The binder covers an exposed edge of β-sheet on the aspartate carbamoyltransferase regulatory chain from Nitrososphaerota, along with a neighboring helix and a loop rich in glycines and charged residues.

Target sequence: MVTRIKNGTVIDHIDGGNALHVLEALEIDGKEGDVITIALNVPSGKLKKKDIIKLENKFLEEDDTNKLAVIASSCTINIIKNFQLVEKRRVSLPDQIIRIFRCSNLACITNSEEHLESVIDVVDKDDIVLKCRYCSRLLDVNQLKYS

Starting design, a 67-residue minibinder: MKIIWTKEFRSETREEVKRLLREFFEAFERLADDDEILYIIISLRKEKGKNNKNYVRVTIEVNDDED

Predicted structure:
């Protein structure tokens, strides 16, 4: 059972073993001031394990949730205010991912033109098939780098 | 639910925190199938140390789901 917080965010249903990847993607390391609690290897249904991250007094922005939709697609975002769950939603991939990740093709114009933002089309949300809109290269979700 | 092991340490850098957590998680995965350990709670808390620098206190609790 996760300790209750007064205000903040609980990222639940992170596939077991991926909590550290989520912390890195959100650039969370405990130096921001408020307590961060991580639960590892938590039972989640039949024969499954999950990780959970609890962020006291921190609320995620749209770019953060779009990152999670790519790297931790099974997770849910729980918003807590005054000890009450005020919103619970599963992350979902948008049709397009803008500026968050660089195109892995170093020759892509979005990697050389400073004023251009990357645009990555989500061709298949179930199998997570990604394609750069500018150079049309299929992108490997495991090799994406942040802008 | 029963705490069977706990550890605390402090770290000055983001990279050190990340490395220590990764090392701990990998060690736990190697032991999980042979132990009764159910889950781990890790808490990260900011502290102010010498020279007015910020440190992160890391607390790790290993829990066992017995009686």
């Amino acid at each position: 059972m996760v300790t209750r917080i007064k205000n903040g965010t609980v990222i639940d249903h992170i596939d077991g073993g991926n909590a550290l990847h989520v912390l890195e993607a959100l650039e969370i390391d405990g130096k921001e001031g408020d307590v961060i609690t991580i639960a590892l290897n938590v039972p989640s249904g039949k024969l499954k394990k999950k990780d959970i991250i609890k962020l006291e007094n921190k609320f995620l922005e749209e770019d953060d949730t779009n990152k999670l939709a790519v790297i931790a697609s099974s997770c849910t975002i729980n918003i807590i205010k005054n000890f009450q769950l005020v919103e619970k939603r599963r992350v979902s991939l948008p049709d397009q991912i803008i500026r968050i990740f660089r195109c892995s093709n170093l020759a892509c114009i979005t990697n050389s033109e400073e004023h251009l933002e990357s645009v990555i089309d989500v061709v298949d949300k179930d199998d997570i098939v990604l394609k750069c809109r500018y150079c049309s290269r299929l992108l490997d979700v495991n090799q994406l780098k942040y802008s | 639910m029963k705490i069977i092991w706990t550890k605390e340490f402090r770290s000055e850098t983001r990279e050190e925190v990340k490395r220590l957590l990764r090392e701990f998680f990998e060690a736990f995965e190697r032991l999980a199938d042979d132990d009764e350990i159910l889950y781990i709670i890790i808490s990260l808390r900011k502290e102010k140390g010498k020279n007015n620098k910020n440190y992160v206190r890391v607390t790790i609790e290993v829990n066992d789901d017995e009686d």

The structures and binding effects described here may be plausible, but all are computed and none is measured.

At the start, the binder's second strand pairs with the target's edge strand, with binder residues Ile40, Ile42 and Leu44 making backbone hydrogen bonds to target residues Leu40, Ile38 and Ile36. The binder's first helix lies alongside. Each trial is compared with the baseline, the best design up to that point.

## Trial 1: Position 40

Leucine in place of the binder's Ile40 is predicted to destabilize binding. Isoleucine packs against the target's Leu40 and pairs with its backbone, whereas leucine pairs with the target's Ile38 and loses the packing. Contacts with the target's loop also disappear, suggesting that moving one side-chain branch disturbs the strand's alignment in this design.

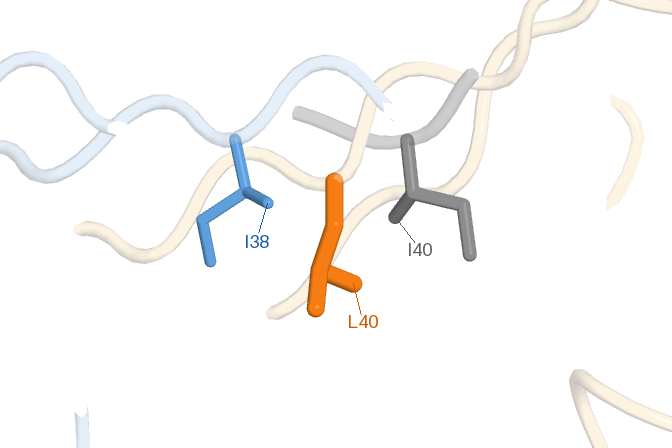
Leucine in place of Ile40 near target Ile38, with the old binder overlaid on the new pose, the old side chain gray, the new one orange and target residues blue. Throughout, dashed lines are the polar contacts of just the one model drawn; the text follows the consensus of the predictions, so the two can differ.

## Trial 2: Position 41

The binder with valine in place of Ile41 is expected to bind about as avidly as the baseline. Packing on the target's Ala39 gives way to a faint touch on its Thr37. Both side chains are β-branched and suit a strand, so the extra carbon seems to add little.

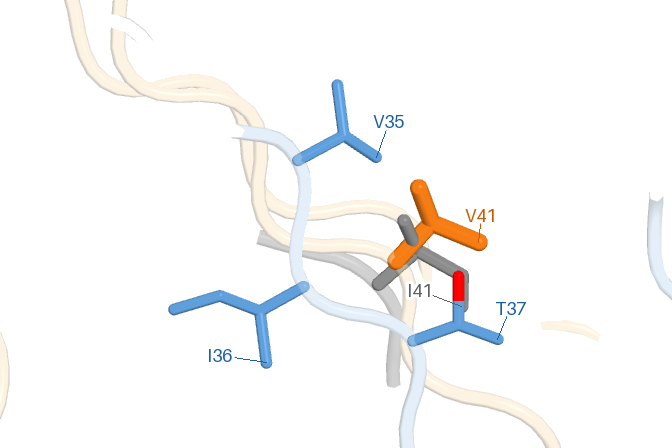
Valine in place of Ile41, overlaid with the old binder, beside target Val35, Ile36 and Thr37.

## Trial 3: Position 21

A variant with alanine in place of the binder's Leu21 is predicted to bind less tightly. Leucine only grazes the target's Leu20, yet shortening it shifts the pose and costs contacts with the target's Asp29, Lys31 and Asn41. Its bulk may help seat the binder's helix.

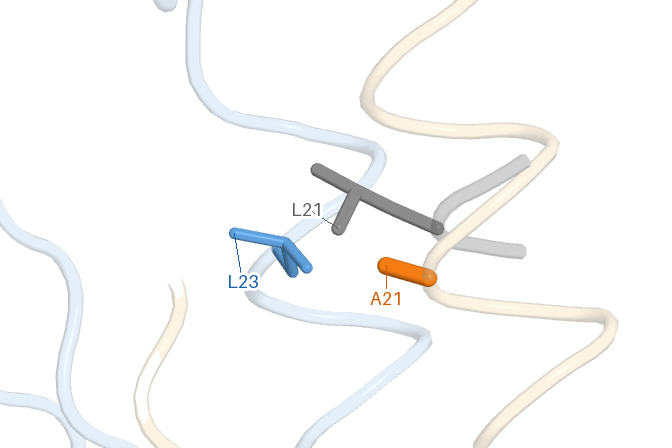
Alanine in place of Leu21, overlaid with the old binder, near target Leu23.

## Trial 4: Positions 25, 36 and 40

This trial puts tyrosine in place of the binder's Phe25, proline in place of Glu36 and leucine in place of Ile40. The predicted verdict is stabilizing for binding, and all three swaps enter the baseline.

Phenylalanine packs on the target's Leu40. Tyrosine keeps that contact, adds the target's Gly17 and Leu20, and hydrogen-bonds to the Gly17 backbone. The proline's backbone accepts a hydrogen bond from the target's Lys49, where glutamate has no steady contact. The new leucine, unfavorable alone, here retains both pairing and packing with the target's Leu40. No single swap can take the credit.

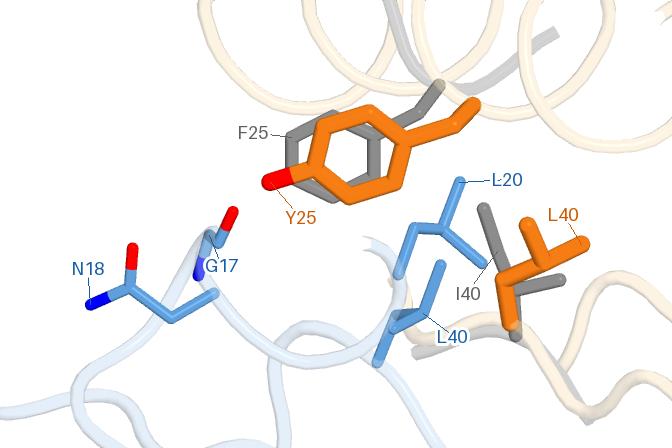
Tyrosine in place of Phe25 and leucine in place of Ile40, with target Gly17, Asn18, Leu20 and Leu40.

## Trial 5: Position 25

With leucine in place of Tyr25, the binder is expected to bind less avidly than the baseline. Leucine still packs on the target's Leu20 and Leu40 but neither touches nor hydrogen-bonds to its Gly17. The site appears to favor the reach of the tyrosine ring over a shorter hydrophobic group.

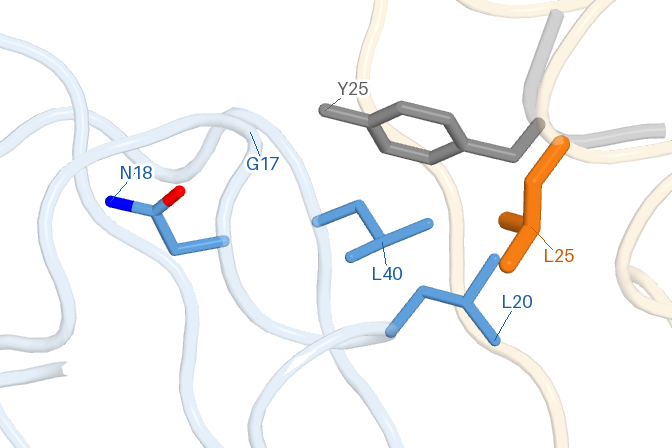
Leucine in place of Tyr25, with target Gly17, Asn18, Leu20 and Leu40.

## Trial 6: Position 48

Arginine in place of the binder's Lys48 gives a variant predicted to bind about as well as the baseline. A hydrogen bond from the binder's backbone to the target's Glu32 fades to a marginal contact, and the binder's Lys46 loses some of its hold on that loop. The positive charge is preserved, and these peripheral losses seem to cost little.

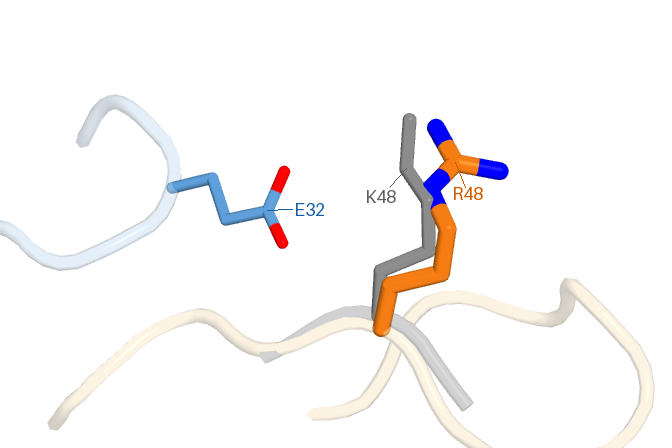
Arginine in place of Lys48, beside target Glu32.

## Trial 7: Position 44

Phenylalanine in place of the binder's Leu44 is modelled as destabilizing for binding. Leucine packs on the target's Ile36 and pairs with its backbone. Phenylalanine keeps the packing and reaches the target's Gly30 and Asp34, but its backbone now pairs with Gly33 and Asp34. The pose shifts, and contacts with the target's Leu20, Asn41 and Lys49 are lost. The ring is probably too bulky for the original alignment.

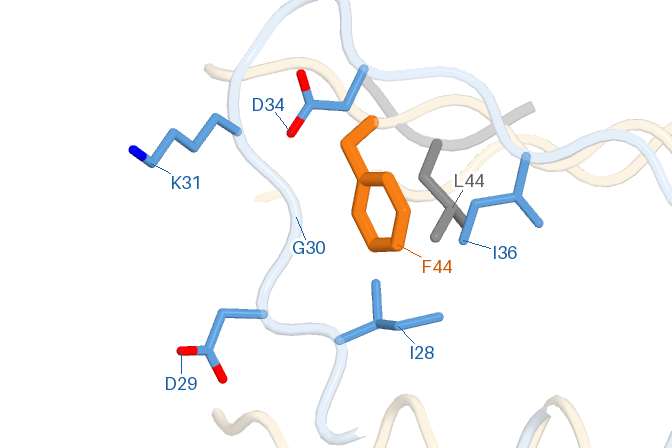
Phenylalanine in place of Leu44, overlaid with the old binder, among target residues including Gly30, Asp34 and Ile36.

## Trial 8: Position 38

The binder with alanine in place of Leu38 is expected to bind less avidly. Its backbone still hydrogen-bonds to the target's Asn41, and the only loss is a distant bond from binder Lys46 to target Gly30. The contacts explain little, though leucine may support the binder's own fold.

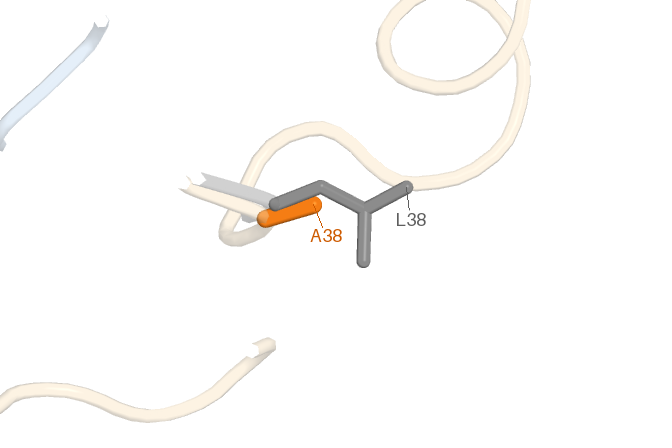
Alanine in place of Leu38, with no target residue close enough to draw.

## Trial 9: Position 22

A variant with lysine in place of the binder's Arg22 is predicted to bind about as well as the baseline. By this stage arginine only brushes the target's Leu20 and Glu24, and lysine brushes Leu20 alone. Exchanging one long, positive side chain for another apparently disturbs little.

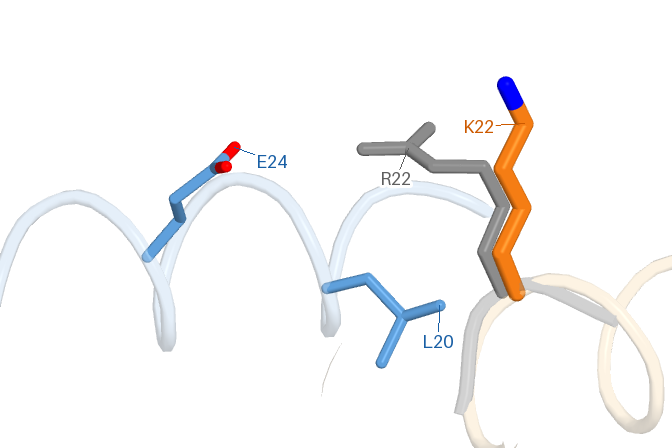
Lysine in place of Arg22, near target Leu20 and Glu24.

## Trial 10: Position 21

Isoleucine in place of the binder's Leu21 is computed to be roughly neutral for binding. Packing on the target's Leu20 becomes light contact with its Leu20, Leu23 and Ile38, with gains and losses elsewhere. Set beside the alanine result, this suggests that hydrophobic bulk matters more here than exact shape. The baseline keeps leucine.

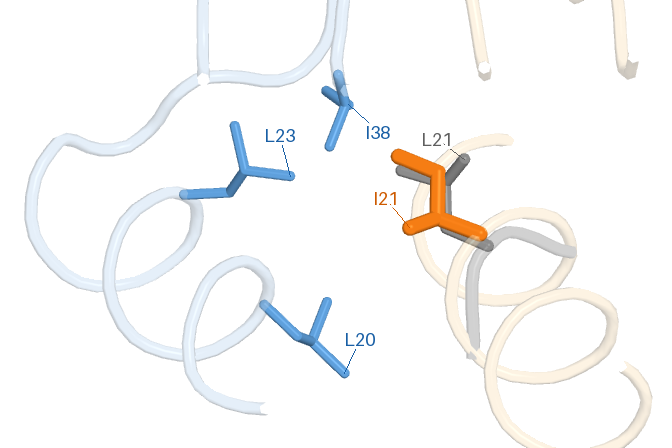
Isoleucine in place of Leu21, with target Leu20, Leu23 and Ile38.

## Trial 11: Positions 21, 40 and 45

The binder with alanine in place of Leu21, glutamine in place of Leu40 and proline in place of Arg45 is expected to bind far less avidly, and no reliable pose emerges. In the baseline, these positions pack on the target's Leu20, Leu40, and Gly33 and Val35, respectively. Alanine is already unfavorable alone, glutamine brings a polar group to a hydrophobic contact, and proline fits poorly in a strand. Their shares of the loss cannot be separated.

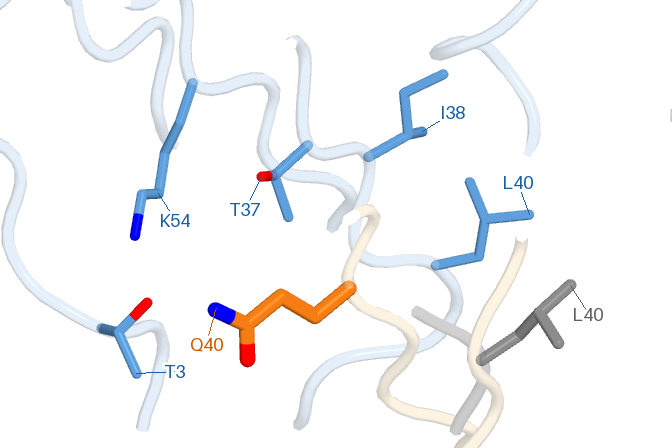
Glutamine in place of Leu40, laid onto the earlier design's pose, near target residues including Thr37, Ile38 and Leu40.

## Trial 12: Positions 42, 46 and 65

A variant with proline in place of the binder's Ile42, arginine in place of Lys46 and tyrosine in place of Asp65 is predicted to bind much less tightly. Its placement on the target is uncertain. In the baseline, Ile42 pairs with the target's Ile38, Lys46 engages the loop from Asp29 to Gly33, and Asp65 rests on the target's Pro43. Proline lacks the amide hydrogen used in strand pairing, making it a likely contributor, though it is not tested alone.

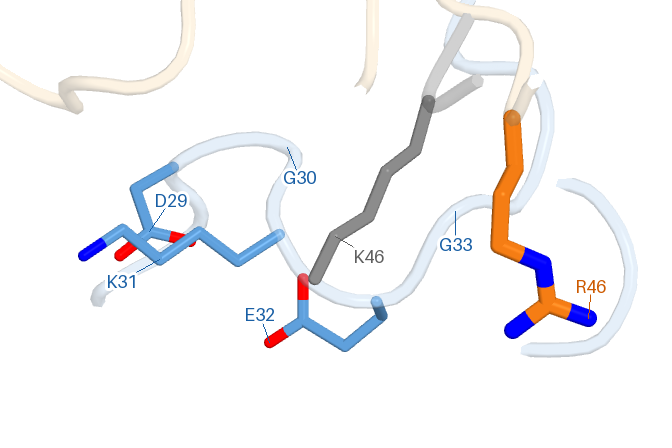
Arginine in place of Lys46, beside the target loop from Asp29 to Gly33.

## Trial 13: Position 38

Valine in place of the binder's Leu38 is predicted to be strongly destabilizing for binding, leaving no trustworthy pose. Leucine's contact with the target's Asn41 runs through its backbone, which valine could also supply, so the contacts do not explain the loss. Since alanine also fares poorly, leucine's length may matter within the binder, and valine's branch near the backbone may add strain.

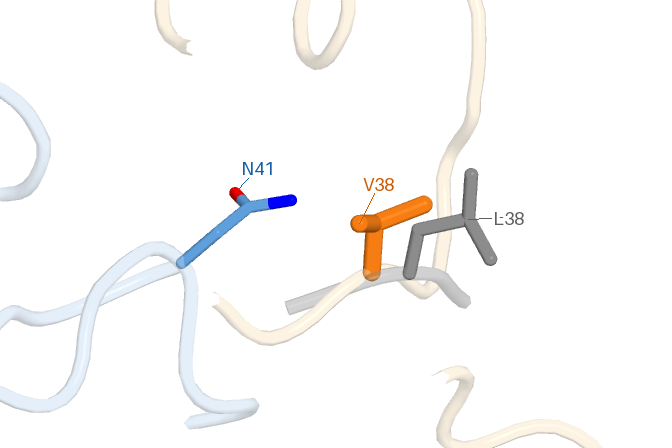
Valine in place of Leu38, near target Asn41.

## Trial 14: Position 14

The binder with serine in place of Arg14 is expected to bind more avidly, and it becomes the baseline. A salt bridge to the target's Asp29 becomes a hydrogen bond, with packing preserved. Elsewhere, binder Arg22 regains its starting salt bridge to target Glu24, and contacts with the target's Lys31 and Ile38 return, while hydrogen bonds to its Gly17 and Gly33 drop out. A small polar residue may let the helix settle more comfortably against the loop.

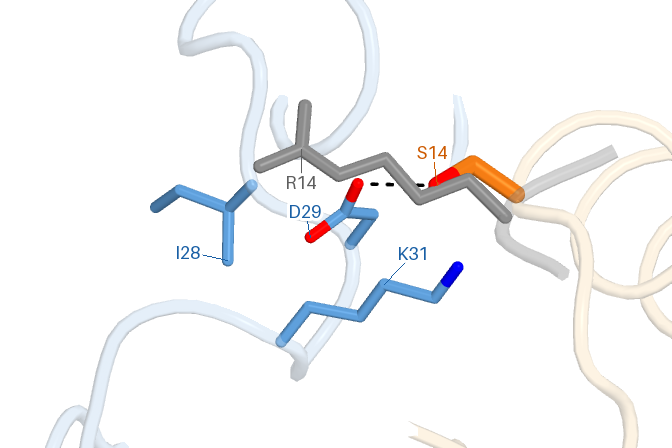
Serine in place of Arg14, with target Ile28, Asp29 and Lys31.

## Trial 15: Position 46

A variant with leucine in place of the binder's Lys46 is predicted to bind less tightly. Backbone pairing with the target's Gly30 gives way to packing on its Lys31, and binder Ile42 loses contact with target Leu40. A flexible, charged side chain probably suits this polar loop better than a branched hydrophobic one.

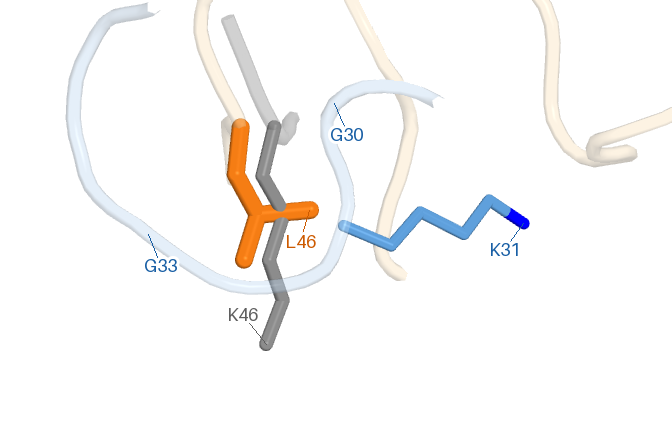
Leucine in place of Lys46, with target Gly30, Lys31 and Gly33.

## Trial 16: Positions 13, 46 and 54

This trial puts phenylalanine in place of the binder's Thr13, arginine in place of Lys46 and leucine in place of Asn54. The predicted verdict is strongly destabilizing for binding. Threonine and asparagine each skim the target's Lys31. Phenylalanine instead packs on its Asp29 and Gly30, leucine makes no steady contact, and arginine loses the backbone pairing with Gly30. Packing on the target's Leu20 by binder Tyr25 also goes. Added bulk may crowd the loop, but no one swap can be blamed.

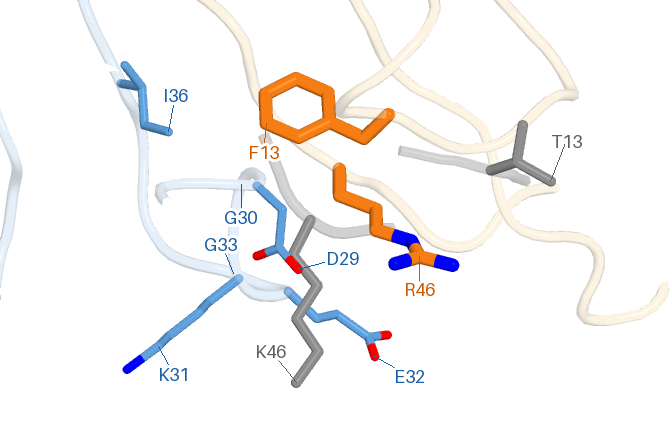
Arginine in place of Lys46 and phenylalanine in place of Thr13, with target Asp29 through Gly33 and Ile36.

## Trial 17: Position 37

The binder with alanine in place of Ile37 is expected to bind more avidly, and the swap is carried forward. Neither side chain touches the target steadily, so the contacts offer no explanation. A smaller residue may ease the loop leading into the binder's pairing strand.

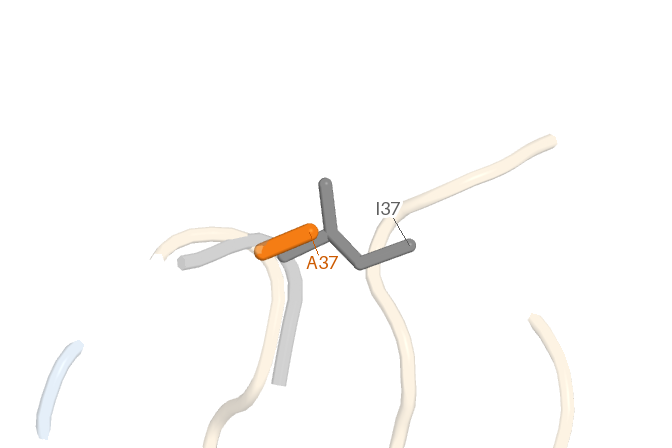
Alanine in place of Ile37, with no target residue close enough to draw.

## Trial 18: Position 39

A variant with histidine in place of the binder's Tyr39 is predicted to bind much less tightly. Tyrosine packs on the target's Asn41, while histidine hydrogen-bonds to that residue's backbone and packs on Val42 and Pro43. Along the strand, however, binder Ile42 loses the target's Leu40 and binder Leu44 loses its Ile38. The new contacts apparently cannot make up for the lost hydrophobic packing.

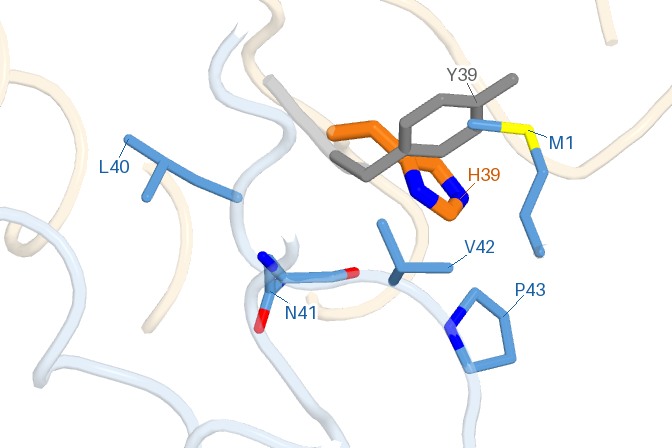
Histidine in place of Tyr39, with target Met1 and Leu40 through Pro43.

## The resulting design

The best design overall comes from trial 17 and carries Ser14, Tyr25, Pro36, Ala37 and Leu40. It is predicted to bind far better than the starting design, and its modelled interface is confident.

Final sequence: MKIIWTKEFRSETSEEVKRLLREFYEAFERLADDDPALYLIISLRKEKGKNNKNYVRVTIEVNDDED

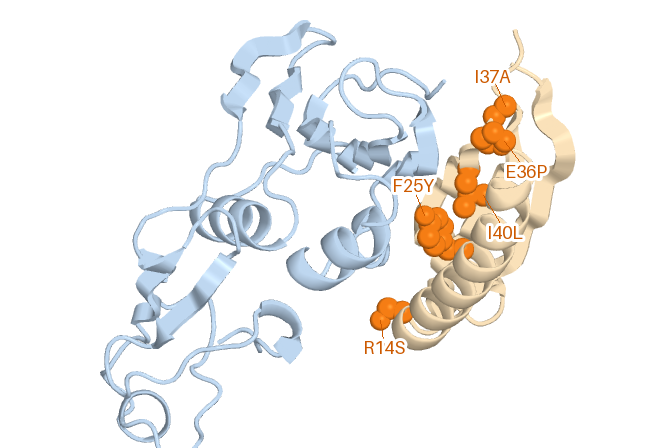
The whole final complex, with the target pale blue, the binder pale orange and side chains that differ from the start shown as orange spheres.

## What this target wants

The predictions favor a binder that extends the target's sheet. Binder positions 40, 42 and 44 pair with the target's Leu40, Ile38 and Ile36 and cover them with medium-sized aliphatic side chains. Leucine at 40 is supported only alongside Tyr25 and Pro36. Leading into the strand, the favored residues are proline at 36, alanine at 37, leucine at 38 and tyrosine at 39.

On the binder's helix, the models favor leucine or isoleucine at 21 and tyrosine at 25, covering the target's Leu20 region, with Phe28 resting on the target's Asn41. At the target's polar loop, they favor serine at binder position 14 and lysine at 46. Conservative swaps at 22, 41 and 48 look tolerable.

The predictions argue against shrinking the binder's Leu21, Tyr25 or Leu38, and against phenylalanine at 44, histidine at 39 or leucine at 46. Proline within the pairing strand and added bulk beside the target's loop also look risky, though that evidence comes only from combined swaps. New contacts appear to be worth little when they disturb the strand's alignment or its hydrophobic packing.